Reading a minibinder interface through its mutations

The starting design is a helical minibinder of 88 residues that rests mainly on its second helix against the target, PTS sugar transporter subunit IIA from Anaerostipes. The structures here are computed, so every effect on binding is a prediction rather than a measurement.

Target sequence: MNIEDLMTEEKILLYADIHTKEEMIEQLSNLLTGGMDSETKSRLMKEVWKREKDGFTAIGNSVALAHAVSDFISEVSIVCIRSEHEIDWAPQQHVNKNRMVRLVFLFVIPEIMVDDEDREELEVLKQVVLKAGRTEIVQGLLKAVDKEEFRNIISG

Starting design: MDKEDELVDEFLDLVEDRFPGKSKKSLKNAALYFLYFAAARAQQNDEEDKEEYIKFTLEEIKKFLKIDSENDKKIRELMKKFVKLNKE

The predicted pose of the binder on its target:
Amino acid sequence: MNIEDLMTEEKILLYADIHTKEEMIEQLSNLLTGGMDSETKSRLMKEVWKREKDGFTAIGNSVALAHAVSDFISEVSIVCIRSEHEIDWAPQQHVNKNRMVRLVFLFVIPEIMVDDEDREELEVLKQVVLKAGRTEIVQGLLKAVDKEEFRNIISG
Amino acid sequence: MDKEDELVDEFLDLVEDRFPGKSKKSLKNAALYFLYFAAARAQQNDEEDKEEYIKFTLEEIKKFLKIDSENDKKIRELMKKFVKLNKE
């Protein structure tokens, strides 16, 4: 299993017209739970906000790694949205030079692994997280003109 | 990697008693993610600031996982080892 197997084109949205953290979390949750019921989306958003309440998930280079640990989504899931606009990702009281983001990943981490396929998915999740921390990769992702180029860069 | 697995298991041993009703296996996925998150954040910061960002990330992990600060020093050293393993 490789990154392309989890980060399919429907998991990626480029050129988004999103201005706020609240909008981004909702859109990421929509993208991840497309094809699932509205209760699952609502539970996911609550778990994401729970983590964001106690800190923020921006890591530098305009990137945030939003996440939820879930007992209601049993698969590793990764979605990503690139906004046309800079979004303030930190709580109002934070003074952090890395607070502005354009590229936000949402990761769902299953609490319980069901089989050996889940281990391969976690390895893919590892690679995506680590690559999102590499400046040269992120600079390419921010400049990618379409999803094919985006996927080639994150997979290379 | 055997070394990553060893570090994750050591981390889980330090925090296991803080999650009544959950097993070491059920926490492994979350632990792996938080260690990778710490590594990604450390890669974005200057070498002089890496210690501070590791401490900051640990405080976030403690809040999220609802763990005490009893083993903070040991957990920070494990996080440093994990960050080092995931550098190129």

Residues belong to the binder unless marked as the target's. Helix 2 lays Y33, Y36, F37 and A40 across a largely hydrophobic surface that includes target I59, L65, F107 and V129. Helix 3 meets target R51 and the loop around target F56, while helix 4 reaches target L130. Each trial mutates the incumbent, the best design so far.

1. F37→P alters a helix 2 residue that nestles against target T57, I59 and L65. Is this variant expected to bind more tightly than the incumbent? Prediction: No, less tightly. The binder can no longer be placed reliably. Proline removes the aromatic ring and probably also distorts the helix.

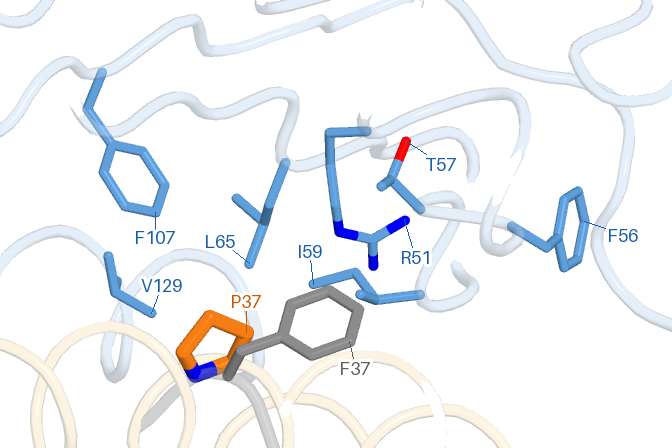
F37→P near target T57, I59 and L65, with the old side chain gray, the new one orange and target residues blue. Only one of the repeated predictions is pictured each time, with dashes for its possible hydrogen bonds; the text goes by what most predictions agree on, which may be fewer bonds.

2. F64→L and N86→S come together. F64, on helix 3, leans on target R51 and V69, and N86, on helix 4, touches target L130. How does modeled binding shift, if at all? Prediction: It shifts downward. No dependable binding arrangement emerges. Both side chains shrink and may fall short of their partners, but neither can be blamed alone.

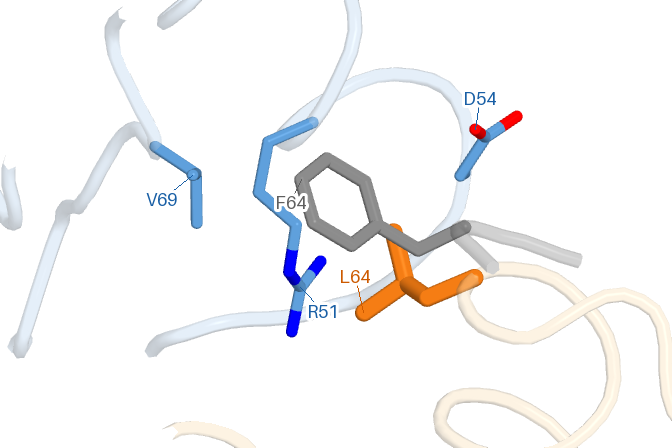
F64→L with target R51, D54 and V69.

3. A30→Q lengthens a helix 2 side chain that touches target V69. Is the variant predicted to bind less well than the incumbent? Prediction: No, about as well. Q30 keeps that contact, suggesting room for a longer side chain, while hydrogen bonds elsewhere are gained and lost. The starting design stays.

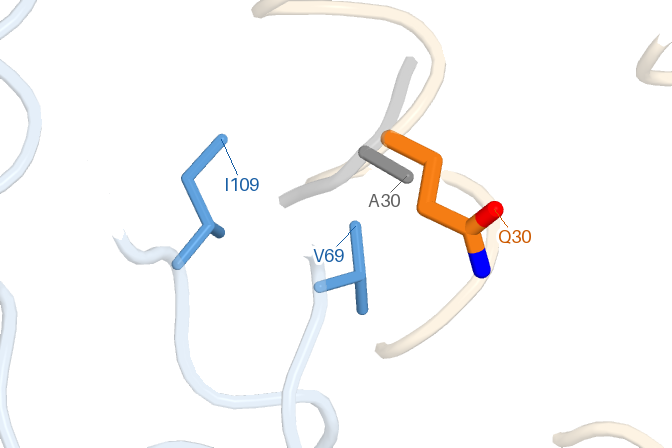
A30→Q beside target V69 and I109.

4. A40→E replaces a helix 2 alanine lying against target V129. Would modeled binding be better or worse? Prediction: Far worse than the incumbent's. The binder's position becomes uncertain. A larger, charged side chain probably finds neither room nor enough water on this hydrophobic patch.

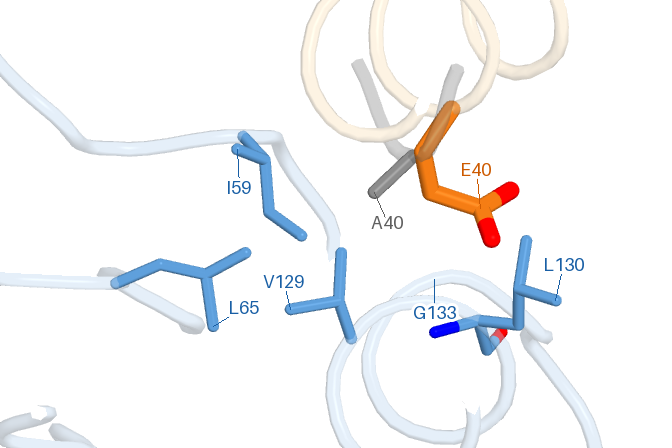
A40→E with target I59, L65 and V129.

5. Y33→F and Q44→A both lie on helix 2. Y33 sits among target H67, F107, I109, L125 and V129, hydrogen-bonding to target H67 and the backbone of target L65. Q44 contacts target I59, G60, N61 and G133, hydrogen-bonding to the last two. Is this variant expected to bind more tightly? Prediction: Yes, far more tightly, and it becomes the incumbent. F33 keeps the ring's contacts without the hydrogen bonds. A44 rests on target G133 with a hydrogen bond between their backbones, and N45 gains one to the backbone of target I59. Shedding a buried hydroxyl may suit the hydrophobic pocket, and alanine may let the helix settle closer, though their shares cannot be separated.

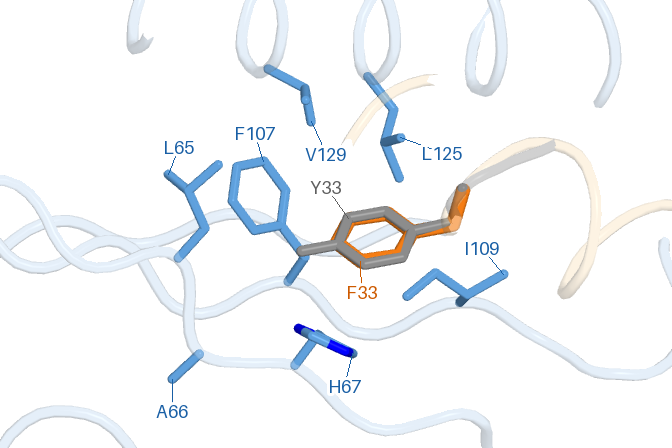
Y33→F among target L65, H67, F107, I109, L125 and V129.

6. Q43→I changes a helix 2 residue touching target G133 and R134. Which way, if any, does computed binding move? Prediction: It hardly shifts, so Q43 stays. I43 keeps only the contact with target R134, and its hydrophobicity seems to add nothing.

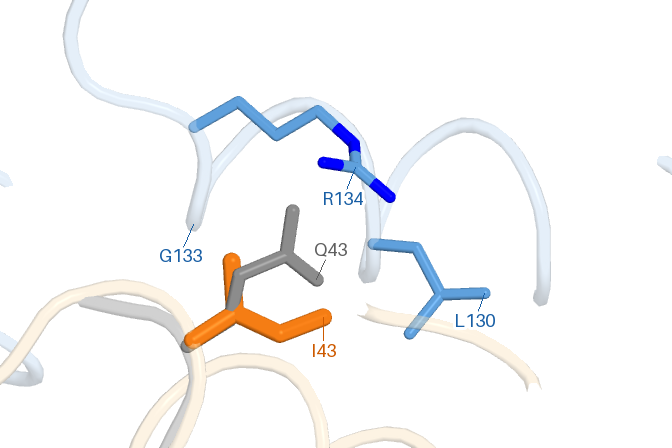
Q43→I near target L130, G133 and R134.

7. N45→D is paired with N86→S. N45, in the loop after helix 2, hydrogen-bonds to target N98 and the backbone of target I59. N86 hydrogen-bonds to target K126 and touches target L130. Is the variant predicted to bind less well? Prediction: Yes, far less well. Neither new residue holds a lasting contact, and A44 parts from target G133. Aspartate lacks asparagine's side-chain hydrogen-bond donor and serine has less reach, so either could contribute.

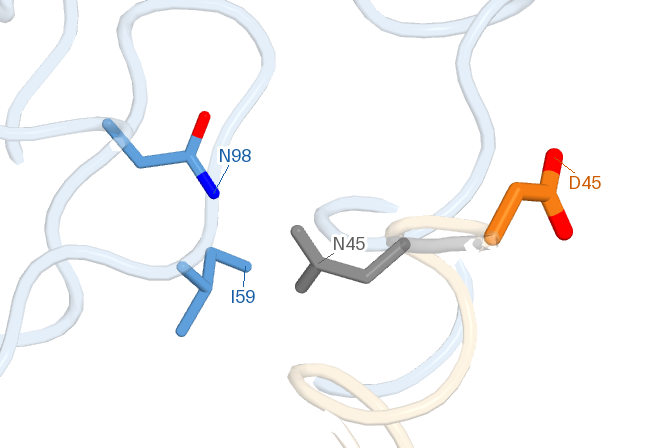
N45→D with target I59 and N98.

8. Y36→E replaces a helix 2 ring lying across target K126 and V129. Would modeled binding be better or worse? Prediction: Worse than the incumbent's. E36 still touches target K126 but leaves target V129. An opposite charge near the lysine apparently cannot replace the ring's hydrophobic cover.

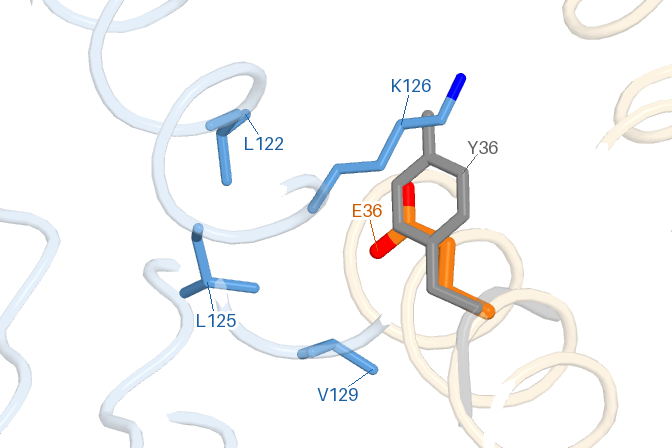
Y36→E beside target K126 and V129.

9. A44→L enlarges the residue that rests on target G133 and bonds to its backbone. Is the variant expected to bind more tightly? Prediction: No, far less tightly. L44 touches target I59, G60, N61 and G133, but its backbone hydrogen bond disappears, as does the one from N45 to target I59. The bulk probably props the helix end away.

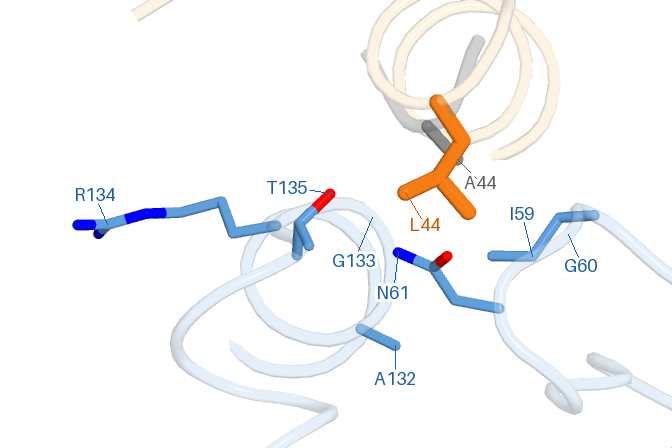
A44→L among target I59, G60, N61 and G133.

10. A44→L now comes with F64→L, changing residues that touch target G133 and target R51 and V69, respectively. How does predicted binding shift, if at all? Prediction: It shifts sharply downward. L44 trades target G133 for target I59 and G60, and L64 only grazes target R51 and D54. A44→L alone gives a large predicted loss, so the part played by F64→L is unclear.

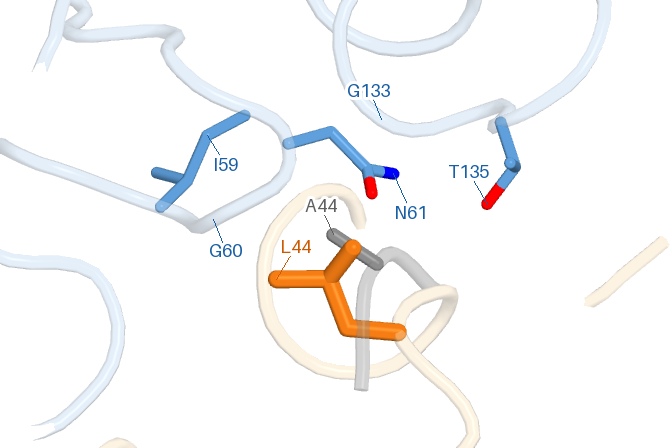
A44→L with target I59, G60 and G133.

11. L32→K puts a charge on helix 2, where leucine just brushes target L122. Is the variant predicted to bind less well? Prediction: No, it binds better, and K32 is carried forward. K32 lies near the like-charged target R119, as K66 now does near target K50, while F64 gains a contact with target H67. Lysine may suit a partly exposed position, but the contacts do not clearly explain the gain.

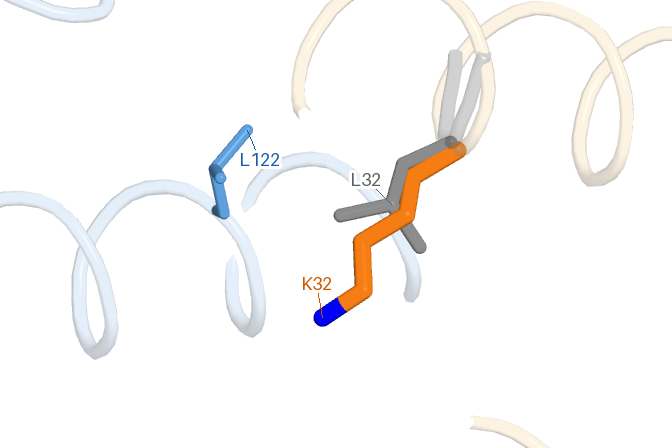
L32→K near target L122.

12. E88→D shortens the binder's last residue, which in the incumbent only skims target R134. Would modeled binding be better or worse? Prediction: Neither, about the same, so E88 stays. D88 makes no persistent contact, and there is probably little to lose here.

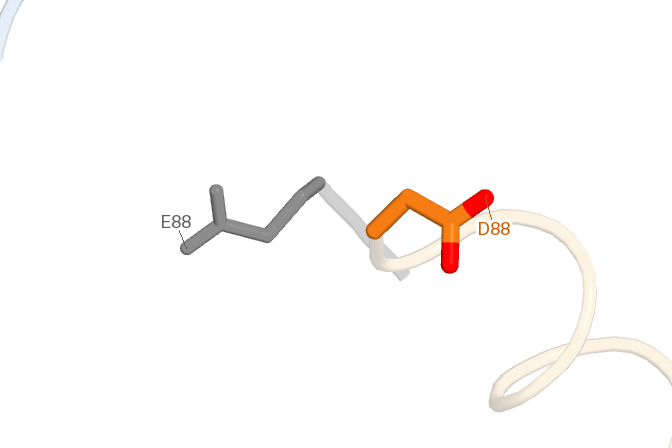
E88→D, with no target residue close enough to draw.

13. A44→H puts a ring where alanine meets target G133. Is the variant expected to bind more tightly than the incumbent? Prediction: No, far less tightly. H44 touches target N61 instead, and the hydrogen bonds to the backbones of target G133 and I59 are lost. As with leucine, crowding is the likely cause.

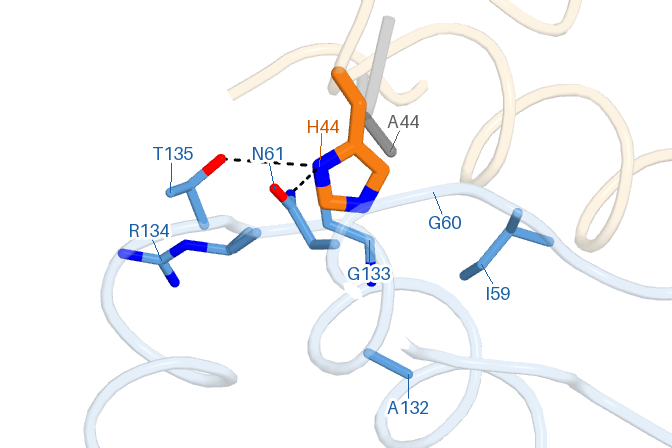
A44→H among target I59, G60, N61 and G133.

14. L27→K changes a helix 2 residue with no lasting target contact. How does computed binding shift, if at all? Prediction: It shifts upward, giving a new incumbent. K27 also stays clear of the target. Elsewhere, P20 meets target V69, S26 bonds to the backbone of target E111, and E88 settles against target R134, while K22 loses its salt bridge to target E111 and F64 leaves target R51 and H67. The effect seems indirect, perhaps a repositioning of the loop before helix 2.

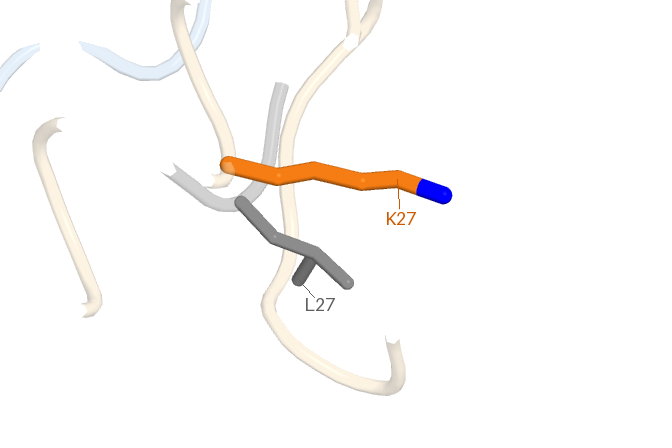
L27→K, with no target residue near enough to show.

15. K25→Q removes a helix 2 charge in glancing contact with target D116 and E117. Is the variant predicted to bind less well? Prediction: No, about as well, and K25 remains. Q25 merely brushes target D115, suggesting that this acidic stretch offers either residue little grip.

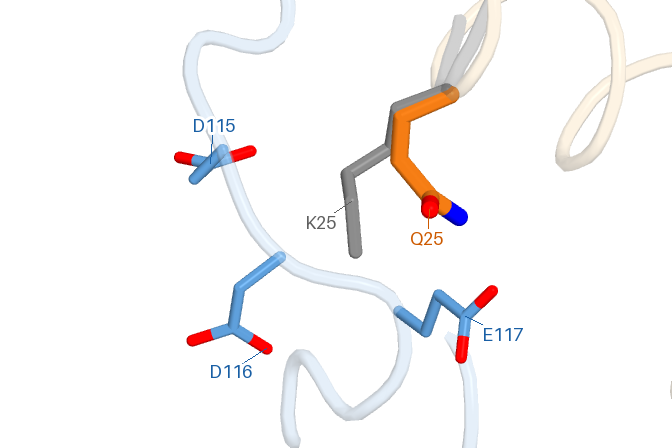
K25→Q near target D115, D116 and E117.

16. Q43→I is tried on the incumbent carrying K27 and K32, where Q43 touches target G133. Would modeled binding be better or worse? Prediction: Far worse. I43 scarcely reaches target L130, G133 and R134. Among other rearrangements, F34 leaves target R51, F37 leaves target H67, and D49 loses a salt bridge to target K97. The same mutation is neutral in trial 6, so its effect appears to depend on the surrounding design, for reasons the local contacts leave open.

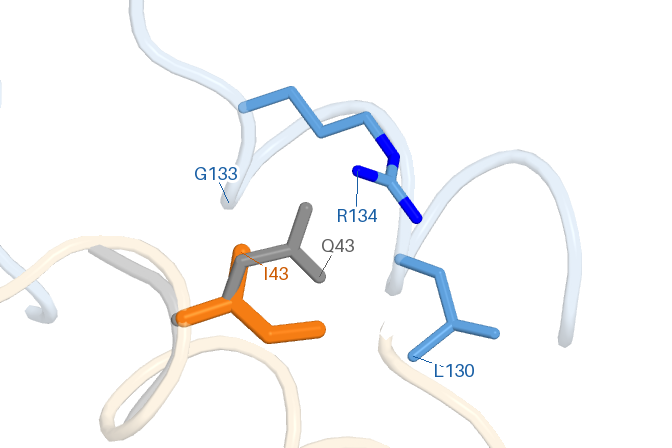
Q43→I beside target L130, G133 and R134.

17. R76→K swaps one positive residue for another on helix 4, at a position without stable target contact. Is the variant expected to bind more tightly? Prediction: No, less tightly. K76 makes no lasting contact either, but E88 loses its packing and salt bridge with target R134. An indirect effect on the binder's tail is possible, though unproven.

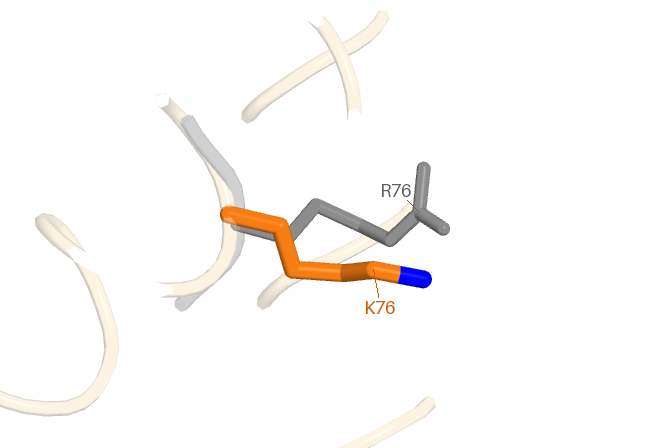
R76→K, with no target residue close enough to draw.

The best design overall is the incumbent from trial 14, carrying Y33→F, Q44→A, L32→K and L27→K. It is predicted to bind far better than the starting design, and its interface is modeled with confidence.

Final design: MDKEDELVDEFLDLVEDRFPGKSKKSKKNAAKFFLYFAAARAQANDEEDKEEYIKFTLEEIKKFLKIDSENDKKIRELMKKFVKLNKE

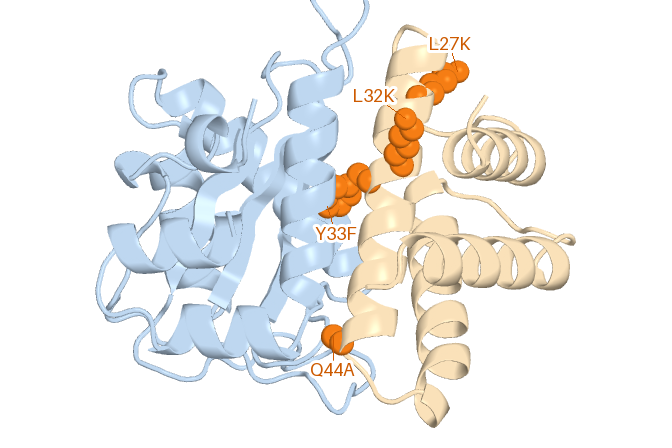
The whole final complex, with the target pale blue, the binder pale orange and side chains that differ from the start as orange spheres.

The predictions favor a hydrophobic face on helix 2, with aromatic rings at 33, 36 and 37 covering the surface around target L65, F107 and V129. They favor alanine at 40 and 44, where the helix approaches target V129 and G133. Around this core, the best design keeps polar side chains: R41 and N45 bond to the target's loop backbone, Q43 touches target G133, E60 pairs with target R51, and N86 bonds to target K126. At 27 and 32, which make little target contact, the predictions prefer lysine to leucine.

They disfavor proline at 37, glutamate at 36 or 40, bulk at 44, lysine at 76 and, depending on context, isoleucine at 43. Replacing N45, F64 or N86 also looks risky, although that evidence comes only from paired mutations.